# Designing a nanobody against a DUF3276 family protein

The target, a DUF3276 family protein from Bacteroidota: MTDDKGIASIKVAAGKRTYFIDAKKTKEGATYLKLSESKRLDNGEYERHQIMIFEEDINNIVEALRKILPHFKTYKKPETKSKMEQIKEKFSNAYKPWTEEDDLKLTELFCEGKKAKELSEIFQRNVGAINSRIEKLELK

The starting nanobody, numbered sequentially like the target: EVQLVESGGGVVQPGGSLRLSCVASRIPVGSYLMAWYRQTPGNQRDWLATITRKGRLFYADSVKGRFTVSRDNAKNTVYLQMNSLRPEDTALYYCRDVYGNYWGQGTLVTVSS

Structure prediction before any mutation:
């Protein structure tokens, strides 16, 4: 397992203990989770423990954790919406490509004197996206 | 003081053509966003066409395929070529430096039989 490729690593510092959560890939291409604990002893040495959870078991382990975690009073259930999903809820056209019809309408409204904030509401895109498109269309 | 002077308006029969000119002073038209508008009595000015600094062209749907905007930087002039004119094209036509918000005095186009 020492020749396996590291994909990602997250460190959780907890005083004398440090946890590492690693995603790794074997030479054969199998992905696994490596959970490691490094504990500092009083003599300055480290005691280490690790568990490997292979990809076919990940869903079962995550579900088991879901069932156990509510027994911890400090556990806070994570939010279900990503930052991108929150932006899309505010601006229905966020991250959608600009069409030729949109460009024509933007040009018309800009030439009528509409400001970036008004255009943001009309097109359902944030002000940064409006200003970026105005520049790309050479309206400035 | 920036001045924009439109010319080339007149009376023309339906299906006819006119070329409007907008001569600018104290601004180089090739360095600014230039646009054409028209206005009928009792209404606001309608945007018709835009030419950008790099020569990109935009047209309102009502004139697309019939009107062409262009410019001649050496003469410091913006043009509007109007073809296949219709009675509803009767209006006062304006040239504008959009960013600087300078307007010309307008030139009248009348399309009637």
């Amino acid at each position: 397992m020492t020749d396996d490729k590291g994909i990602a690593s997250i460190k959780v510092a907890a005083g004398k203990r440090t946890y590492f959560i690693d995603a790794k890939k074997t030479k054969e291409g199998a992905t696994y989770l490596k959970l490691s604990e490094s504990k500092r002893l009083d003599n300055g040495e480290y005691e280490r423990h690790q568990i490997m959870i292979f990809e076919e078991d990940i869903n079962n382990i995550v579900e088991a954790l879901r069932k156990i975690l509510p027994h911890f009073k400090t556990y806070k259930k994570p939010e279900t919406k990503s930052k991108m999903e929150q932006i899309k809820e505010k601006f229905s056209n966020a991250y959608k490509p600009w069409t030729e019809e949109d460009d024509l309408k933007l040009t018309e409204l800009f030439c009528e004197g509409k400001k970036a904030k008004e255009l943001s509401e009309i097109f359902q895109r944030n002000v940064g996206a409006i200003n970026s498109r105005i520049e790309k269309l050479e309206l400035k | 003081e920036v001045q924009l002077v439109e010319s080339g308006g007149g009376v023309v029969q339906p299906g006819g053509s006119l070329r409007l000119s907008c001569v600018a002073s104290r601004i180089p038209v090739g360095s600014y966003l230039m646009a054409w508008y028209r206005q009928t009595p009792g209404n606001q000015r309608d945007w018709l066409a835009t030419i950008t600094r790099k020569g990109r062209l935009f047209y309102a749907d009502s004139v697309k395929g019939r009107f062409t905007v262009s410019r001649d930087n050496a003469k410091n002039t913006v043009y509007l070529q109007m073809n296949s004119l219709r009675p509803e094209d009767t209006a006062l036509y304006y040239c504008r430096d959009v960013y600087g918000n300078y307007w010309g005095q307008g030139t009248l186009v009348t399309v009637s039989s």

Every structure and binding outcome here is a computed prediction, not an experimental measurement.

1. What does Y59L, in the nanobody's CDR2, do to the starting design? Result: The mutant ranks better and becomes the reference. Tyrosine and leucine both only graze target L104, and framework residue W47 loses contact with target T107, so the contacts do not explain the gain.

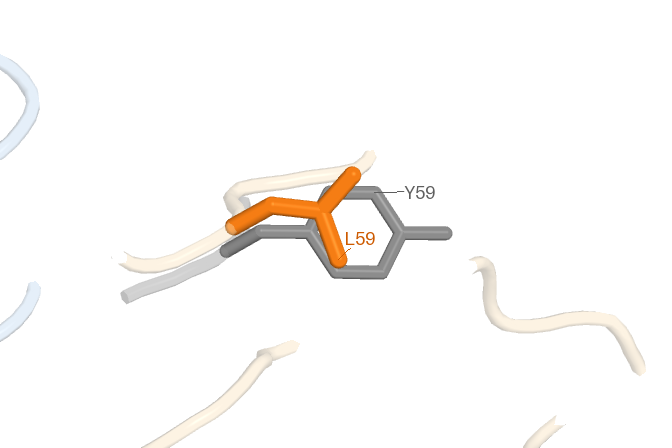
Y59L, with no target residue near enough to draw; close-ups show old side chains in gray, new ones in orange and target residues in blue. Throughout, dashed lines are the polar contacts of just the one model drawn; the text counts only contacts that most of the models share.

2. What happens with R96G in CDR3? Result: The ranking is about the same, and the reference stays. Glycine gives up arginine's hydrogen bond to the backbone of target C111. Binder L33 loses target F110, while binder W47, F58 and V98 pick up target T107, L139 and F110, respectively. Either these shifts compensate or the bond matters little.

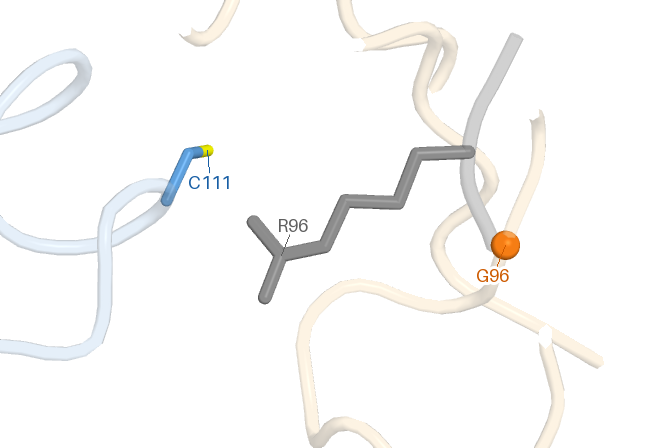
R96G beside target C111.

3. How does R56S in CDR2 fare together with V98I in CDR3? Result: The pair ranks worse and is dropped. Arginine lies against target E138, which the short serine hardly reaches, while isoleucine keeps valine's contact with target C111. Losing a long, positive side chain beside a glutamate is a plausible cost, though neither change is tested alone.

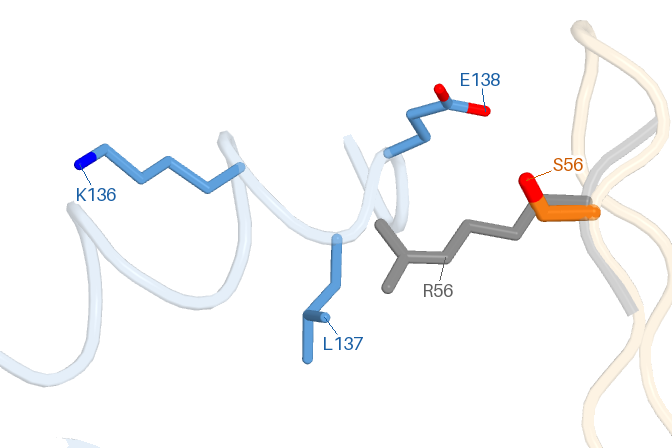
R56S with target K136, L137 and E138.

4. What about K54R in CDR2 with R96K and V98H in CDR3? Result: This mutant ranks worse than the reference. Position 54 still touches target E138, and 96 still bonds to the target's C111 backbone. Histidine keeps valine's contact with C111, adds target F110 and hydrogen-bonds to both backbones, while binder L33 gains C111. However, binder Y37 loses its bond to C111 and binder T52 its bond to E138. The new bonds may not repay those losses.

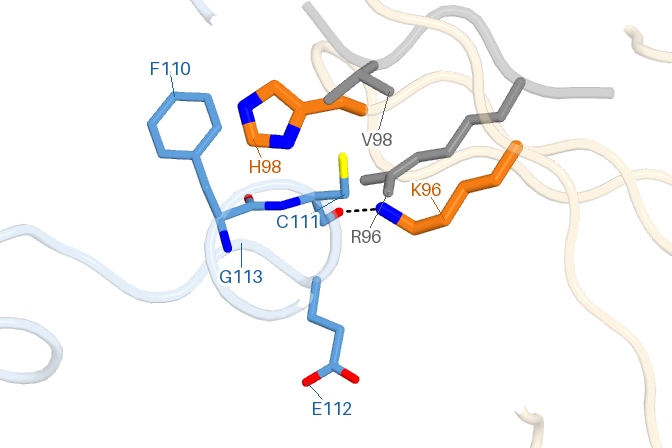
V98H and R96K with target F110, C111, E112 and G113.

5. What follows from L33V in CDR1 plus T52Y and L59I in CDR2? Result: The mutant ranks far worse, with no reliable binding pose. In the reference, L33 rests against target F110 and L139, T52 hydrogen-bonds to target E138, and L59 grazes target L104. A shortened leucine or a bulky ring replacing threonine could upset the fit, but the three changes cannot be separated.

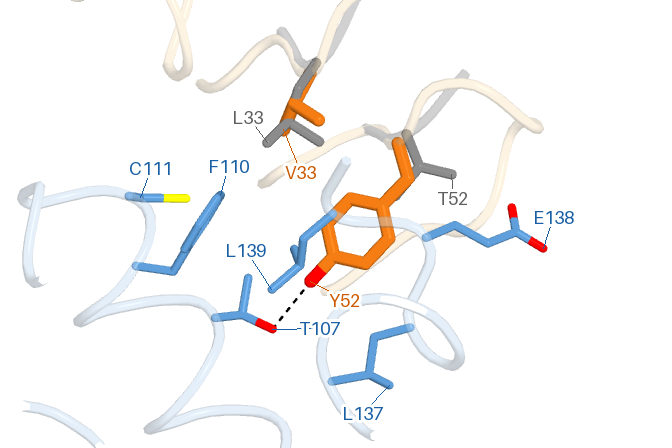
T52Y and L33V with target T107, F110, C111, L137, E138 and L139.

6. How does R56K in CDR2 compare? Result: It ranks about level with the reference, which is kept. Lysine lies against target E138 just as arginine does, suggesting that either long, positively charged side chain suits this acidic neighbor.

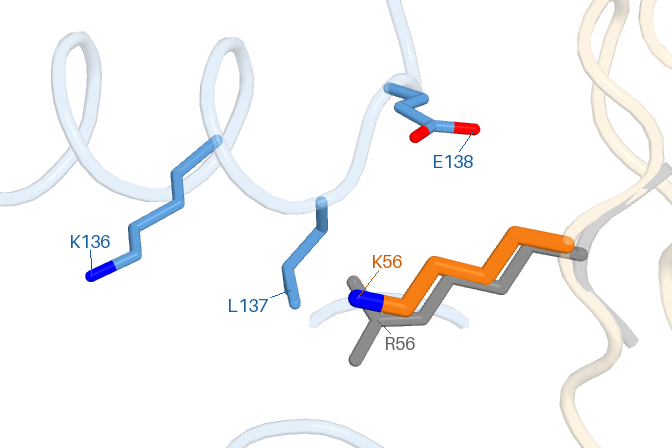
R56K with target K136, L137 and E138.

7. What does L33T do in CDR1? Result: It ranks worse. Threonine keeps target L139 and hydrogen-bonds to the target's E138 backbone, but loses F110. Binder K54 gains a salt bridge to E138, and binder Y37 and V98 gain contacts with target C111 and F110, respectively. Meanwhile, binder T52 loses its bond to E138, R56 its contact there, and Y99 its bond to L139. A small polar residue seems a poor substitute for leucine against this hydrophobic patch.

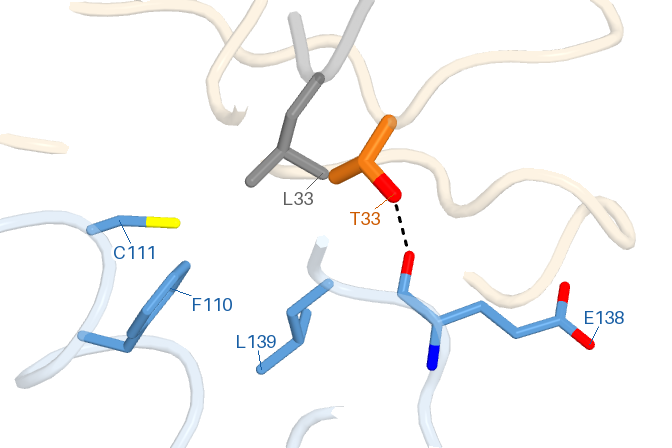
L33T with target F110, C111, E138 and L139.

8. Where do S31K in CDR1, K54Y in CDR2 and Y99W in CDR3 lead? Result: Together they rank better, and all three enter the reference. Position 31 has no stable target contact before or after, and tyrosine at 54 lies against target E138 as lysine did. Tryptophan keeps the hydrogen bond to the target's L139 backbone and adds packing against L139 and K140. Its broader ring is a plausible source of the gain, although no mutant isolates it.

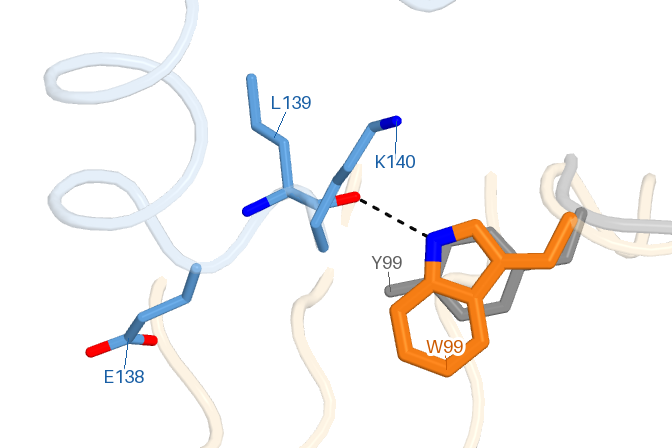
Y99W with target E138, L139 and K140.

9. What is the effect of R56H in CDR2? Result: The mutant ranks worse and is set aside. Histidine keeps arginine's contact with target E138 and even adds a hydrogen bond to it. Since lysine was tolerated, the reach or charge that the shorter, mostly neutral histidine lacks may matter more than that bond.

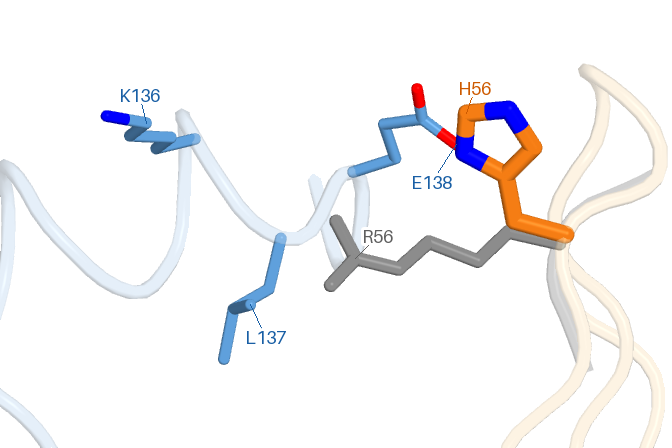
R56H with target K136, L137 and E138.

10. How do L59F in CDR2 and R96E in CDR3 work together? Result: They rank far worse, and no convincing pose emerges. Leucine only brushed target L104, while arginine bonded to the target's C111 backbone. Glycine was tolerated at 96, so losing that bond is an unlikely explanation by itself. A negative charge near the backbone oxygen may be unfavorable, but L59F could also contribute.

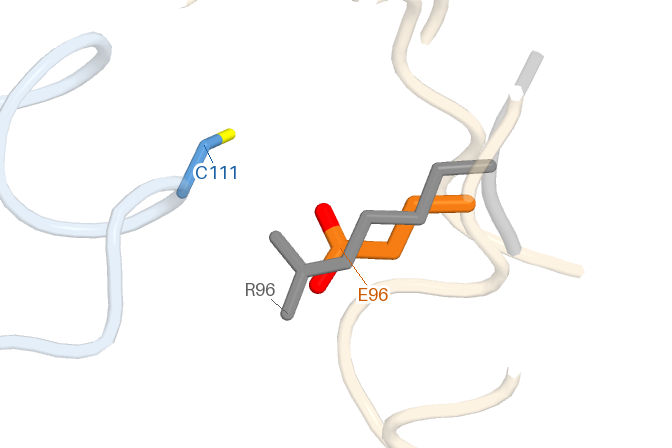
R96E beside target C111.

11. What happens with L33I in CDR1? Result: This single change ranks far worse. Isoleucine keeps leucine's contact with target L139 but loses target F110. The two side chains are equally large and similarly hydrophobic, so shape probably matters: isoleucine, like threonine, branches close to the backbone. The lost contact alone hardly explains so large a drop.

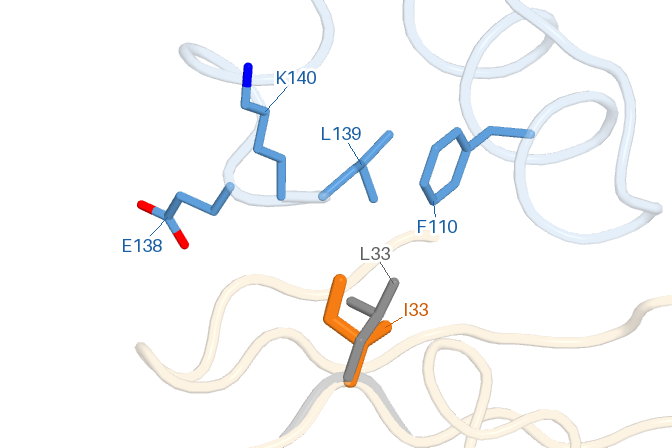
L33I with target F110, E138, L139 and K140.

12. What comes of L33P in CDR1 with W99S in CDR3? Result: The combination ranks worse. Proline keeps target L139 but trades F110 for K140. Serine retains only K140, losing tryptophan's bond and packing with L139. Binder T50 and V98 leave target C111, and binder R56 leaves E138 for a salt bridge with target D103, which binder F58 also touches. The two smaller side chains appear to let the interface shift.

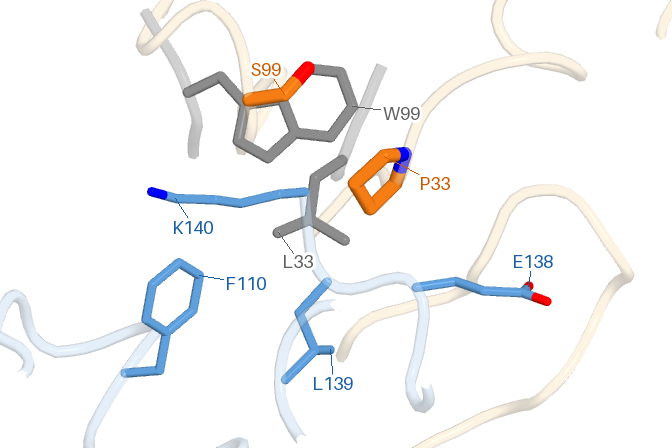
L33P and W99S with target F110, E138, L139 and K140.

13. How does T52F in CDR2 fare? Result: It ranks far worse, leaving no dependable pose. Threonine sits against target E138 and hydrogen-bonds to it. Phenylalanine has no hydroxyl to make that bond, and its ring may not fit the space.

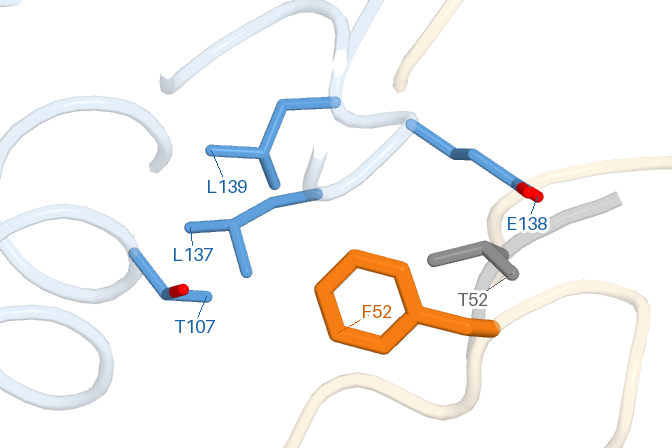
T52F with target T107, L137, E138 and L139.

14. What do Y32T in CDR1 and R96S in CDR3 bring? Result: The mutant ranks better and takes over as the reference. Position 32 has no lasting target contact either way, and serine gives up arginine's bond to the target's C111 backbone. That bond again looks dispensable, but the contacts do not account for the improvement, and neither change can be credited alone.

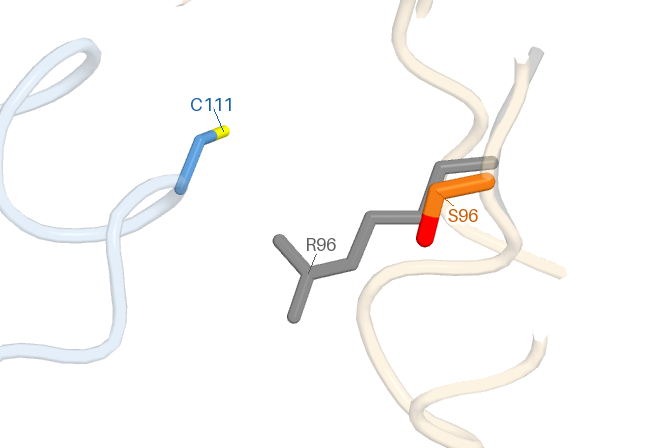
R96S beside target C111.

15. What about T52M in CDR2? Result: The ranking is far worse, and the mutant has no trustworthy pose. Methionine is more flexible than phenylalanine, but it too is larger than threonine and lacks the hydroxyl that bonds to target E138. The position probably needs small size, that hydroxyl, or both.

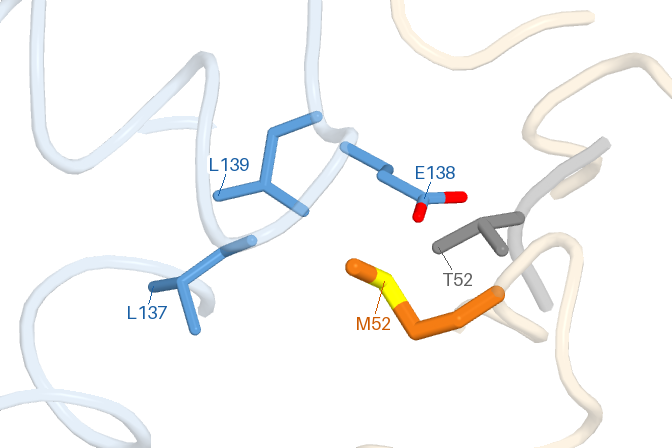
T52M with target L137, E138 and L139.

16. What happens when CDR2 takes T52K, R56F and F58S together? Result: This mutant ranks far worse, with no credible pose. The changes replace both T52 and R56 beside target E138 and remove the ring that covers target T107 and L137. Lysine could in principle pair with E138, but its length may be a problem at 52. The blame cannot be divided among the three.

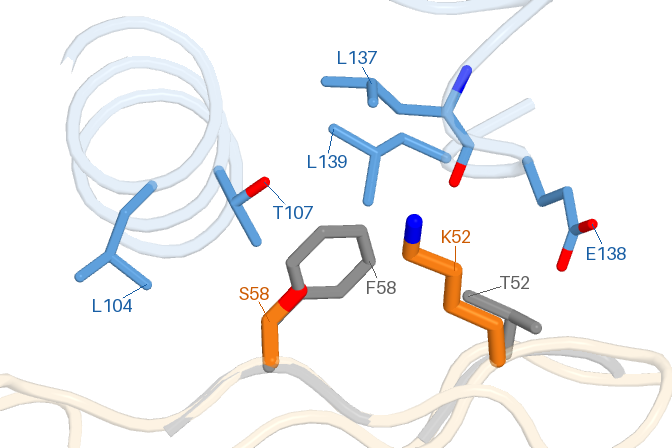
F58S and T52K, laid onto the earlier design's pose, with target L104, T107, L137, E138 and L139.

The best design overall is mutant 14, carrying S31K, Y32T, K54Y, Y59L, R96S and Y99W. It ranks far better than the start, and its predicted interface is moderately confident.

Its sequence: EVQLVESGGGVVQPGGSLRLSCVASRIPVGKTLMAWYRQTPGNQRDWLATITRYGRLFLADSVKGRFTVSRDNAKNTVYLQMNSLRPEDTALYYCSDVWGNYWGQGTLVTVSS

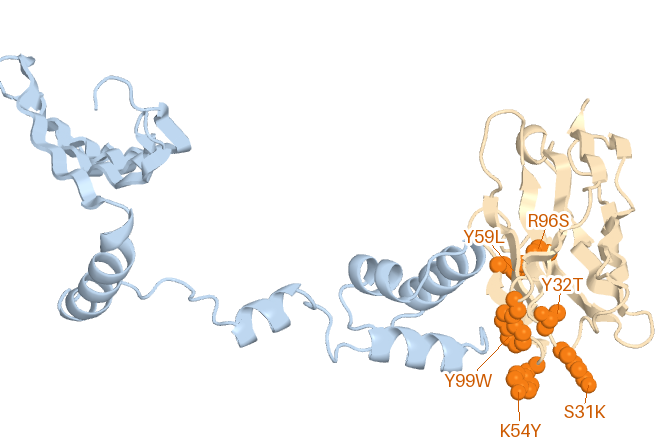
The final complex, with the target in pale blue, the binder in pale orange and side chains that differ from the start as orange spheres.

What does this target want from a binder? The predictions favor covering two neighboring patches. On the helical patch, binder W47 spans target L104, T107, E108 and C111, while F58 bridges T107 and L137. Binder Y37, T50 and V98 surround C111, with Y37 bonding to its backbone. These residues persist throughout the improving designs, though none is changed alone.

At the target's E138–K140 tail, the predictions favor a small hydrogen-bonding threonine at binder position 52 and arginine or lysine at 56, both beside E138. Leucine at 33 links target F110 and L139. Tyrosine at 54 and tryptophan at 99 belong to an improving combination, with tryptophan covering L139 and K140. Away from the close contacts, leucine is favored over tyrosine at 59, and 96 can be small.

The predictions argue against enlarging T52, replacing L33 even with isoleucine, or putting histidine at 56, and less certainly against glutamate at 96. Extra hydrogen bonds alone are a poor guide here, since several mutants gain them and still rank worse.